Designing a nanobody against a DUF2750 domain-containing protein

How can a binder grip a surface that is both acidic and oily? This site on a DUF2750 domain-containing protein from Flavobacteriales mixes aspartates and glutamates, mostly in loops, with aromatic and aliphatic side chains. Carboxylates are costly to take out of water without a partner, while nonpolar groups need a close fit.

Target sequence: MKVVNRGYIYVEPKQAFCDWAKQHDPEFDFDESDDLEGNLYLIEEDFFEYEPLIESHFKKIMKNECLAVVDSDDDYPKPTLELFLEWFTVRIGSSVFDTQKTDLESDKL

Starting nanobody: DVQLQASGGGSVQAGGSLRLSCVASQNIRKLYQVGWYRQVPGSQRERVALIIRNGTVYAGSVEGRFTISRDNAKNSIYLQMNNLKPEDSAVYYCRAKRRKLYWGQGTQVTVSS

Modelled complex:
Amino acid sequence: MKVVNRGYIYVEPKQAFCDWAKQHDPEFDFDESDDLEGNLYLIEEDFFEYEPLIESHFKKIMKNECLAVVDSDDDYPKPTLELFLEWFTVRIGSSVFDTQKTDLESDKL
Amino acid sequence: DVQLQASGGGSVQAGGSLRLSCVASQNIRKLYQVGWYRQVPGSQRERVALIIRNGTVYAGSVEGRFTISRDNAKNSIYLQMNNLKPEDSAVYYCRAKRRKLYWGQGTQVTVSS
Repeated sequence: MKVVNRGYIYVEPKQAFCDWAKQHDPEFDFDESDDLEGNLYLIEEDFFEYEPLIESHFKKIMKNECLAVVDSDDDYPKPTLELFLEWFTVRIGSSVFDTQKTDLESDKL
Repeated sequence: DVQLQASGGGSVQAGGSLRLSCVASQNIRKLYQVGWYRQVPGSQRERVALIIRNGTVYAGSVEGRFTISRDNAKNSIYLQMNNLKPEDSAVYYCRAKRRKLYWGQGTQVTVSS
């Protein structure tokens, strides 16, 4: 069992995000009540307060979530913390464990 | 809603080859963990091949004989099946993820000895 030097922000869509997505992608037909998978974002492991942590990451997270639906930064609303929390349920933790024998790999987007 | 249309099944003698195709209704670049599963009557669907971010995953029983590929321009996923064996006989399903799992209709593969 390995411990990773990261915390996490887990992000699930709320109905407001699903409603927006339906307006912009004709094949998007999910609702919050469906069995939707959230996304896990690895962050710094060393944080003191949750609100400053969300403040430093929410714009990048919202961009990534919206670009799964639309093709351009011009096609989704400018991120604000209020909109982000209206669109997503957020869970935060400071412990990440890796059960795999091989090390994490990453690619740039 | 994501629609997946599988085709290319049929009957073949052992040692033969088949190529399965799966056409997606949306750009497959928005789809994750795309691949193929198979099922014999009375059994659970089993993974045959998947495309993941950093490569491909094959069931041990098909490795070296089957090759999965994707063509983004055609919104298509392929399974090249070589050196087919009677135990490869099953209904083959394509599968993809976009927040939830989507399954295509099956295509029957029958390998006679």

Every structure here is predicted, and every effect reflects a computed rating of the interface, not a measurement. Residues are numbered sequentially along each chain, not by an antibody scheme, and CDR1 to CDR3 are the nanobody's binding loops. Each mutant is made from, and compared with, the best design so far, called the working design.

Mutant 1. What does phenylalanine in place of the binder's Arg98, in CDR3, do? Result: It scores about level with the working design and is not kept. Arginine forms a salt bridge with target Asp25, hydrogen-bonds to the Ala68 backbone and lies against Phe30. Phenylalanine gives up the polar bonds but touches both Phe28 and Phe30, and the nanobody repositions. Nonpolar contact may make up for the lost bonds.

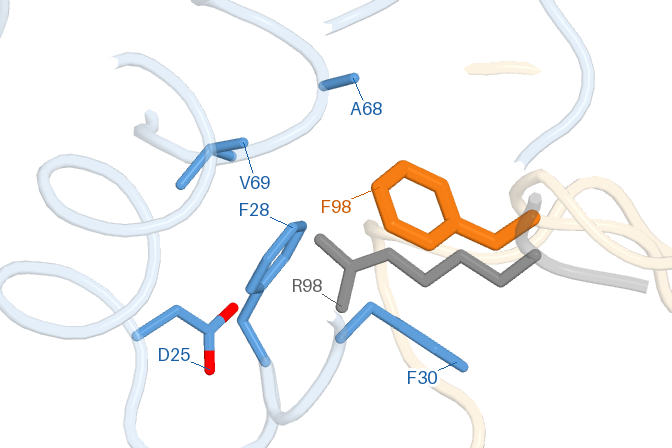
Phenylalanine (orange) in place of Arg98 (gray), with target Asp25, Phe28, Phe30 and Ala68 in blue. In every panel, a dashed line is a polar contact in that particular model; the description keeps to bonds found in a majority of the models.

Mutant 2. How does proline in place of the binder's Arg98 fare? Result: The mutant scores below the working design, so arginine stays. No reliable binding arrangement emerges, leaving no new contacts to compare. Proline cannot pair with target Asp25, offers little surface to the phenylalanines and restricts the backbone, which may distort CDR3.

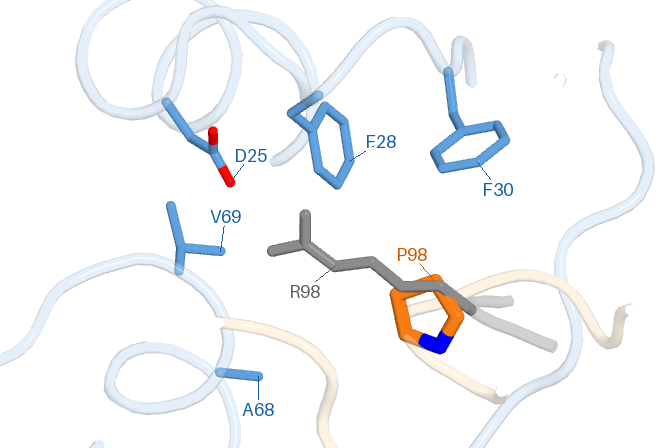
Proline in place of Arg98, with target Asp25, Phe28, Phe30 and Ala68.

Mutant 3. What follows from tyrosine in place of the binder's Arg99, also in CDR3? Result: This mutant scores above the working design and replaces it. Arginine touches target Pro13 and Phe30 and forms a salt bridge with Glu65. Tyrosine nestles among Pro13, Phe17, Phe28 and Leu36, hydrogen-bonds to Glu65 and retains the backbone-to-backbone bond with Glu37. A ring with a polar tip seems well suited to this oily pocket with an acid at its edge. The nanobody also resettles, bringing its Ile52 against target Leu109.

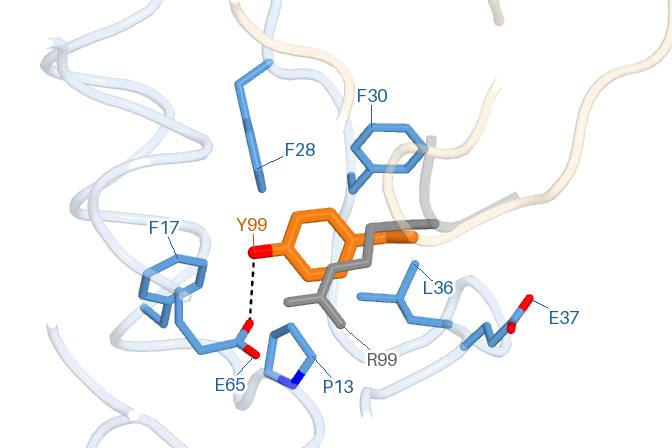
Tyrosine in place of Arg99, with target Pro13, Phe17, Phe28, Leu36, Glu37 and Glu65.

Mutant 4. What happens with arginine in place of the binder's Ile52, in CDR2, together with asparagine in place of Arg98? Result: The pair scores below the working design and is dropped. Position 52 trades nonpolar contact with target Leu109 for a salt bridge to Asp107. Asn98 loses the bonds to target Asp25 and Ala68 and only grazes Phe30. The new bridge may not repay these losses, but the two substitutions cannot be judged separately.

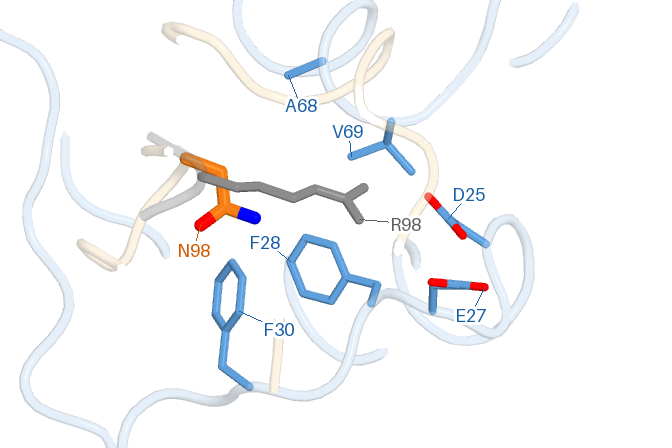
Asparagine in place of Arg98, with target Asp25, Phe30 and Ala68.

Mutant 5. How does CDR3 respond to tryptophan in place of the binder's Tyr99 plus asparagine in place of Lys100? Result: The score falls below that of the working design, and neither is kept. The complex cannot be modelled with confidence. Tryptophan may be too bulky for tyrosine's pocket, and asparagine may be too short to reach target Phe30 and Asp34 as lysine does. Either or both could be responsible.

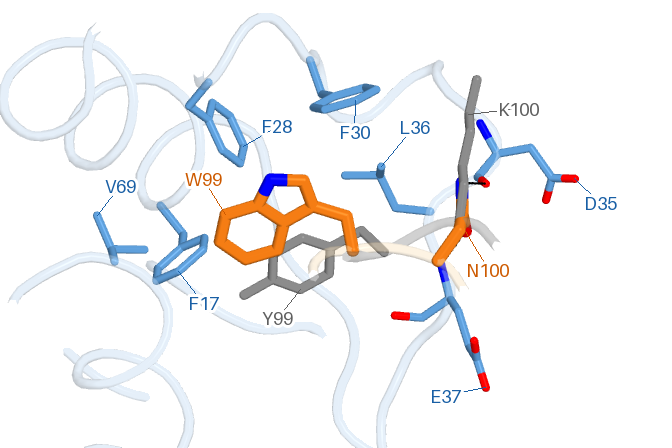
Tryptophan in place of Tyr99 and asparagine in place of Lys100, with target Phe17, Phe28, Phe30 and Leu36.

Mutant 6. What is the effect of histidine in place of the binder's Tyr99? Result: Histidine scores below tyrosine, which stays. It still touches target Pro13, Phe17 and Leu36 and holds the backbone bond to Glu37, but loses Phe28 and the hydrogen bond to Glu65. The smaller, more polar ring probably fills the pocket less well.

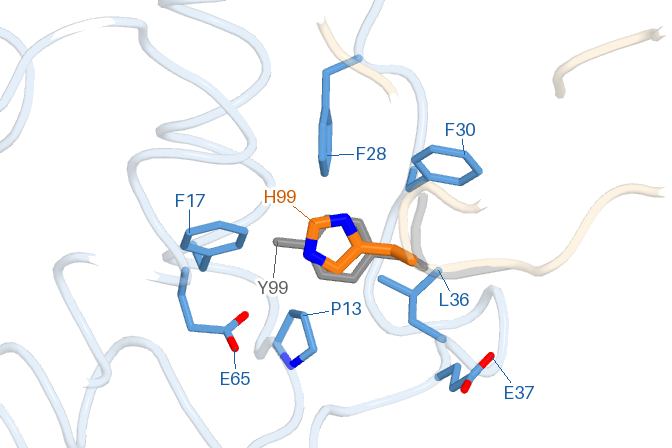
Histidine in place of Tyr99, with target Pro13, Phe17, Phe28, Leu36 and Glu65.

Mutant 7. What comes of arginine in place of the binder's Lys30, in CDR1, with histidine in place of Arg53, in CDR2? Result: Together they score above the working design, and both are carried forward. Like lysine, Arg30 contacts target Val69 and pairs with Asp71, but it also forms a salt bridge with Asp25, plausibly because its broad guanidinium group can span both acids. His53 stays against target Leu67 while losing arginine's backbone hydrogen bonds to Asn64 and Leu67. Neither substitution can be credited alone.

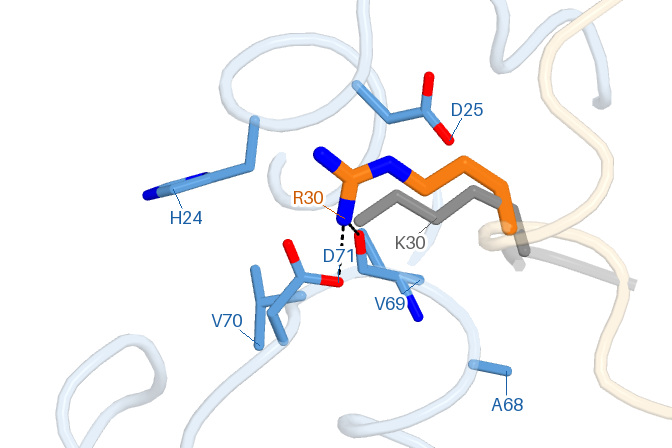
Arginine in place of Lys30, with target Asp25, Val69 and Asp71.

Mutant 8. Where does glycine in place of the binder's Tyr99 leave the design? Result: It scores far below the working design and is discarded. The backbone bond to target Glu37 survives, but the ring's contacts, here with Pro13, Phe28, Phe30 and Leu36, vanish. This suggests that filling the pocket supplies much of what the position is worth, although glycine may also loosen the loop.

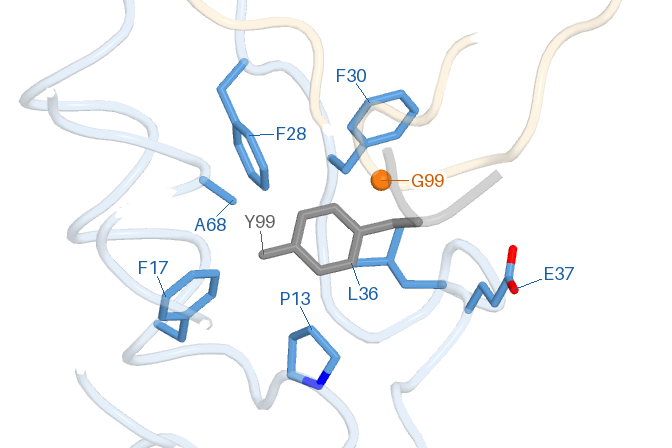
Glycine in place of Tyr99, with target Pro13, Phe28, Phe30, Leu36 and Glu37.

Mutant 9. What does serine in place of the binder's Tyr32, in CDR1, do? Result: The score is essentially unchanged, and tyrosine stays. Tyrosine rests against target Ala68, on a helix, whereas serine makes no lasting contact. In this design the ring's contact appears to be worth little, or is offset by small adjustments elsewhere.

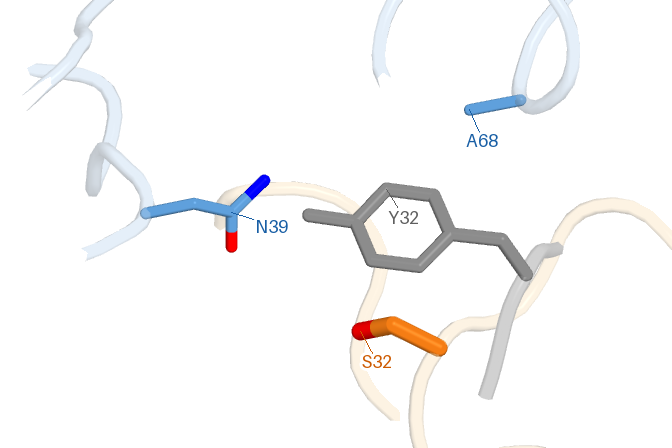
Serine in place of Tyr32, with target Asn39 and Ala68.

Mutant 10. How do valine in place of the binder's Arg30 and aspartate in place of Tyr32 fare together? Result: The mutant scores on a par with the working design and is not adopted. Val30 still touches target Asp25 but loses Val69 and the salt bridges to Asp25 and Asp71. Asp32 keeps the contact with target Ala68. The contacts do not explain why so little changes, though exposed salt bridges often gain little over hydration by water.

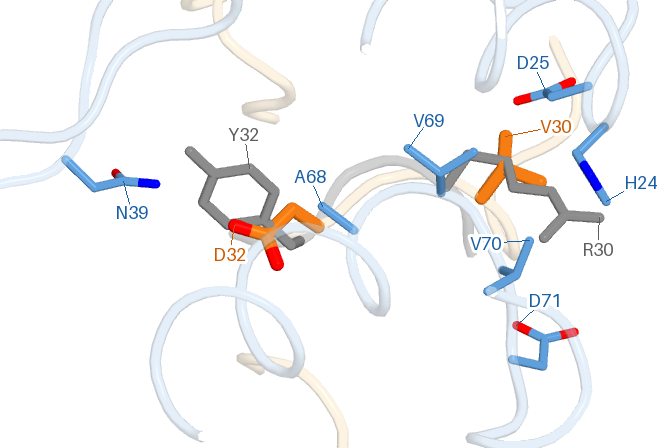
Valine in place of Arg30 and aspartate in place of Tyr32, with target Asp25, Ala68, Val69 and Asp71.

Mutant 11. What happens with asparagine in place of the binder's Lys100 on its own? Result: It scores below the working design, so lysine remains. Lysine lies along target Phe30 and Asp34, while asparagine merely brushes Phe30. A long, positive side chain probably suits this aromatic and acidic loop better. This substitution may therefore account for some of the loss in mutant 5.

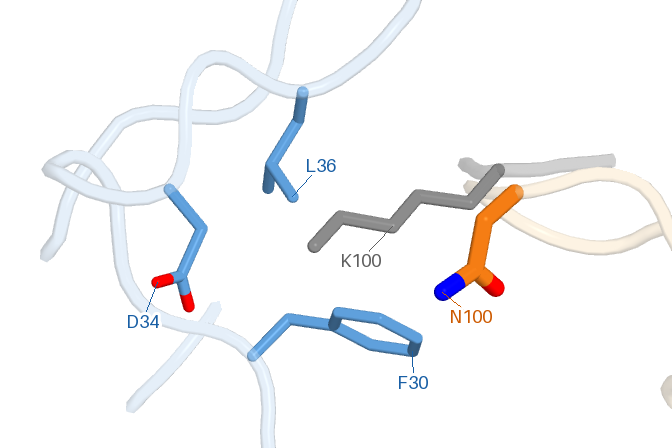
Asparagine in place of Lys100, with target Phe30, Asp34 and Leu36.

Mutant 12. What is the effect of asparagine in place of the binder's Tyr102, at the end of CDR3? Result: This mutant comes in below the working design and is set aside. Tyrosine has only a glancing contact with target Phe30, and asparagine has no consistent one. New hydrogen bonds even appear elsewhere, so the contacts explain the drop poorly. The ring may help support the loop's shape.

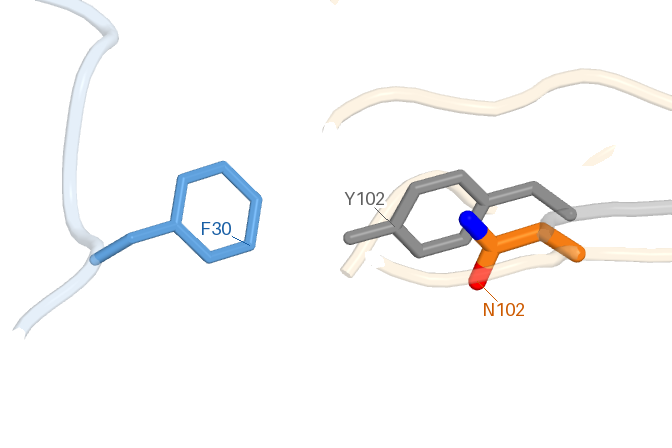
Asparagine in place of Tyr102, with target Phe30.

Mutant 13. What follows from valine in place of the binder's Ile52? Result: Valine scores above isoleucine and enters the working design. Both touch target Leu109, so the local contact offers no explanation. Farther away, the binder's Tyr99 exchanges target Phe30 for Phe17 and regains its hydrogen bond to Glu65, which had lapsed. The smaller side chain may let the nanobody seat better.

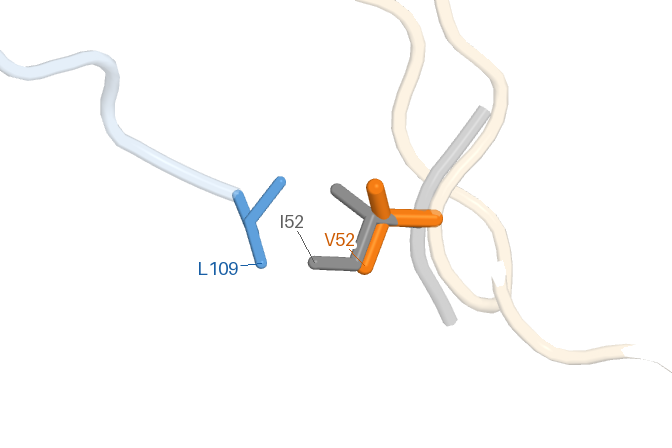
Valine in place of Ile52, with target Leu109.

Mutant 14. How does lysine in place of the binder's Gly55, in CDR2, fare? Result: The score rises above that of the working design, and lysine is carried forward. Glycine makes no persistent contact, whereas lysine lies against target Leu109. No salt bridge appears, so the gain may come from its hydrocarbon stem, perhaps helped by general attraction to the acidic surface.

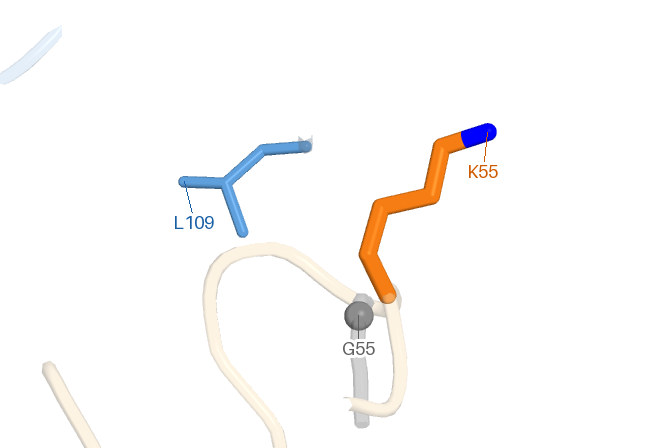
Lysine in place of Gly55, with target Leu109.

Mutant 15. What does serine in place of the binder's Tyr32 do in the present working design? Result: It scores far below, and tyrosine is retained. The ring now lies against target Asn39, Asn64 and Ala68 and hydrogen-bonds to Asn64. Serine loses all of this, and the binder's Tyr99 also loses its bond to target Glu65. The same substitution is neutral in mutant 9, where the ring touches only Ala68, so its cost seems to depend on how engaged the tyrosine has become.

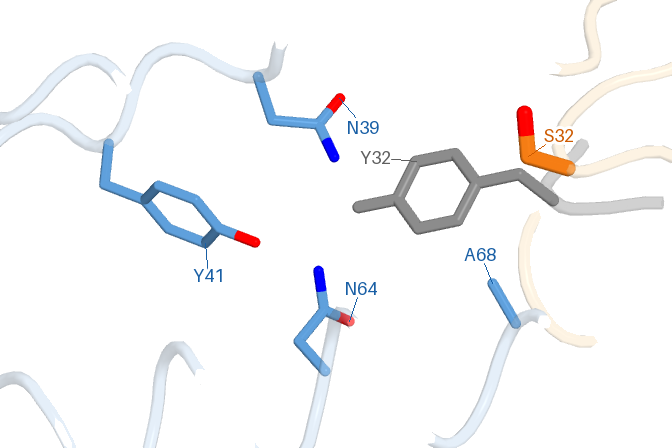
Serine in place of Tyr32, with target Asn39, Tyr41, Asn64 and Ala68.

Mutant 16. What comes of glutamate in place of the binder's Lys97, in CDR3? Result: The mutant lands far below the working design and is rejected. Lysine forms a salt bridge with target Glu37 and a hydrogen bond with Asn39. Glutamate loses both and sets its own negative charge beside Glu37. The likely repulsion may unsettle the loop, since the binder's Tyr99 also parts from target Glu65.

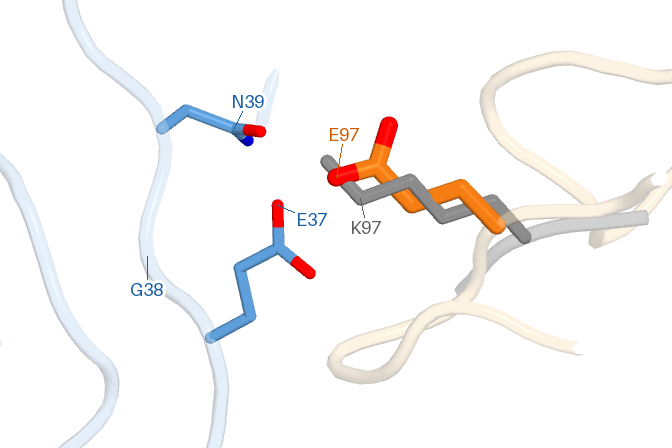
Glutamate in place of Lys97, with target Glu37, Gly38 and Asn39.

Mutant 17. What is the effect of phenylalanine in place of the binder's Tyr99? Result: Phenylalanine scores far below tyrosine and is not kept. The ring still meets target Pro13, Phe17 and Phe28, and the Glu37 backbone bond holds. It gains Phe30, Ala68 and Val69 but leaves Leu36 and Glu65. The hydroxyl is the only chemical difference, so its bond to Glu65 probably both pairs that acid and positions the ring.

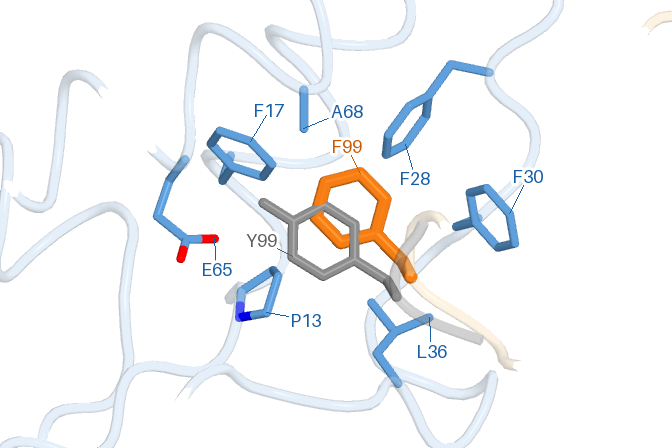
Phenylalanine in place of Tyr99, with target Pro13, Phe17, Phe28, Phe30, Leu36 and Glu65.

The best design overall is mutant 14, which carries Arg30, Val52, His53, Lys55 and Tyr99. It scores far above the starting nanobody, and its interface is predicted with moderate confidence.

Final nanobody: DVQLQASGGGSVQAGGSLRLSCVASQNIRRLYQVGWYRQVPGSQRERVALIVHNKTVYAGSVEGRFTISRDNAKNSIYLQMNNLKPEDSAVYYCRAKRYKLYWGQGTQVTVSS

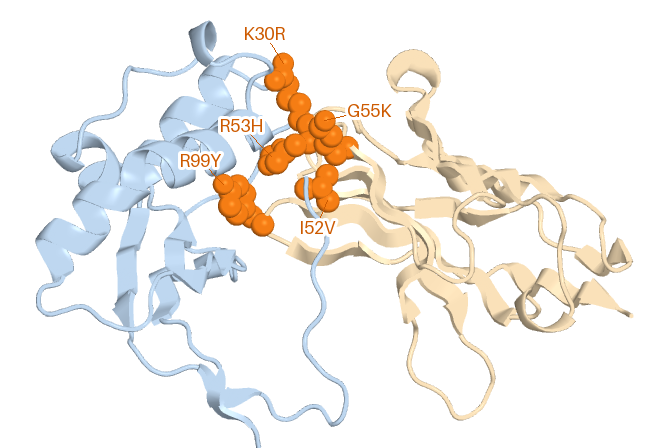
The final complex, with the target in pale blue, the binder in pale orange and side chains that differ from the start as orange spheres.

What does this target want from a binder? The predictions favor a tyrosine at binder position 99, with its ring among target Pro13, Phe17, Phe28 and Leu36 and its hydroxyl on Glu65. Around it, they favor a positive side chain at 97 facing target Glu37, the long lysine at 100 along Phe30 and Asp34, and tyrosine at 102. Tyrosine at 32 matters once it engages target Asn39 and Asn64. In CDR2, valine at 52 and lysine at 55 suit target Leu109.

Binder positions 30 and 98 look more flexible. Their arginines pair with target aspartates, but phenylalanine at 98 and a mutant containing valine at 30 each score about level with their working designs.

The predictions argue against an acid at 97, proline at 98, asparagine at 100 or 102, and serine at a well-engaged 32. At 99, they disfavor any side chain that underfills the pocket or gives up tyrosine's hydroxyl.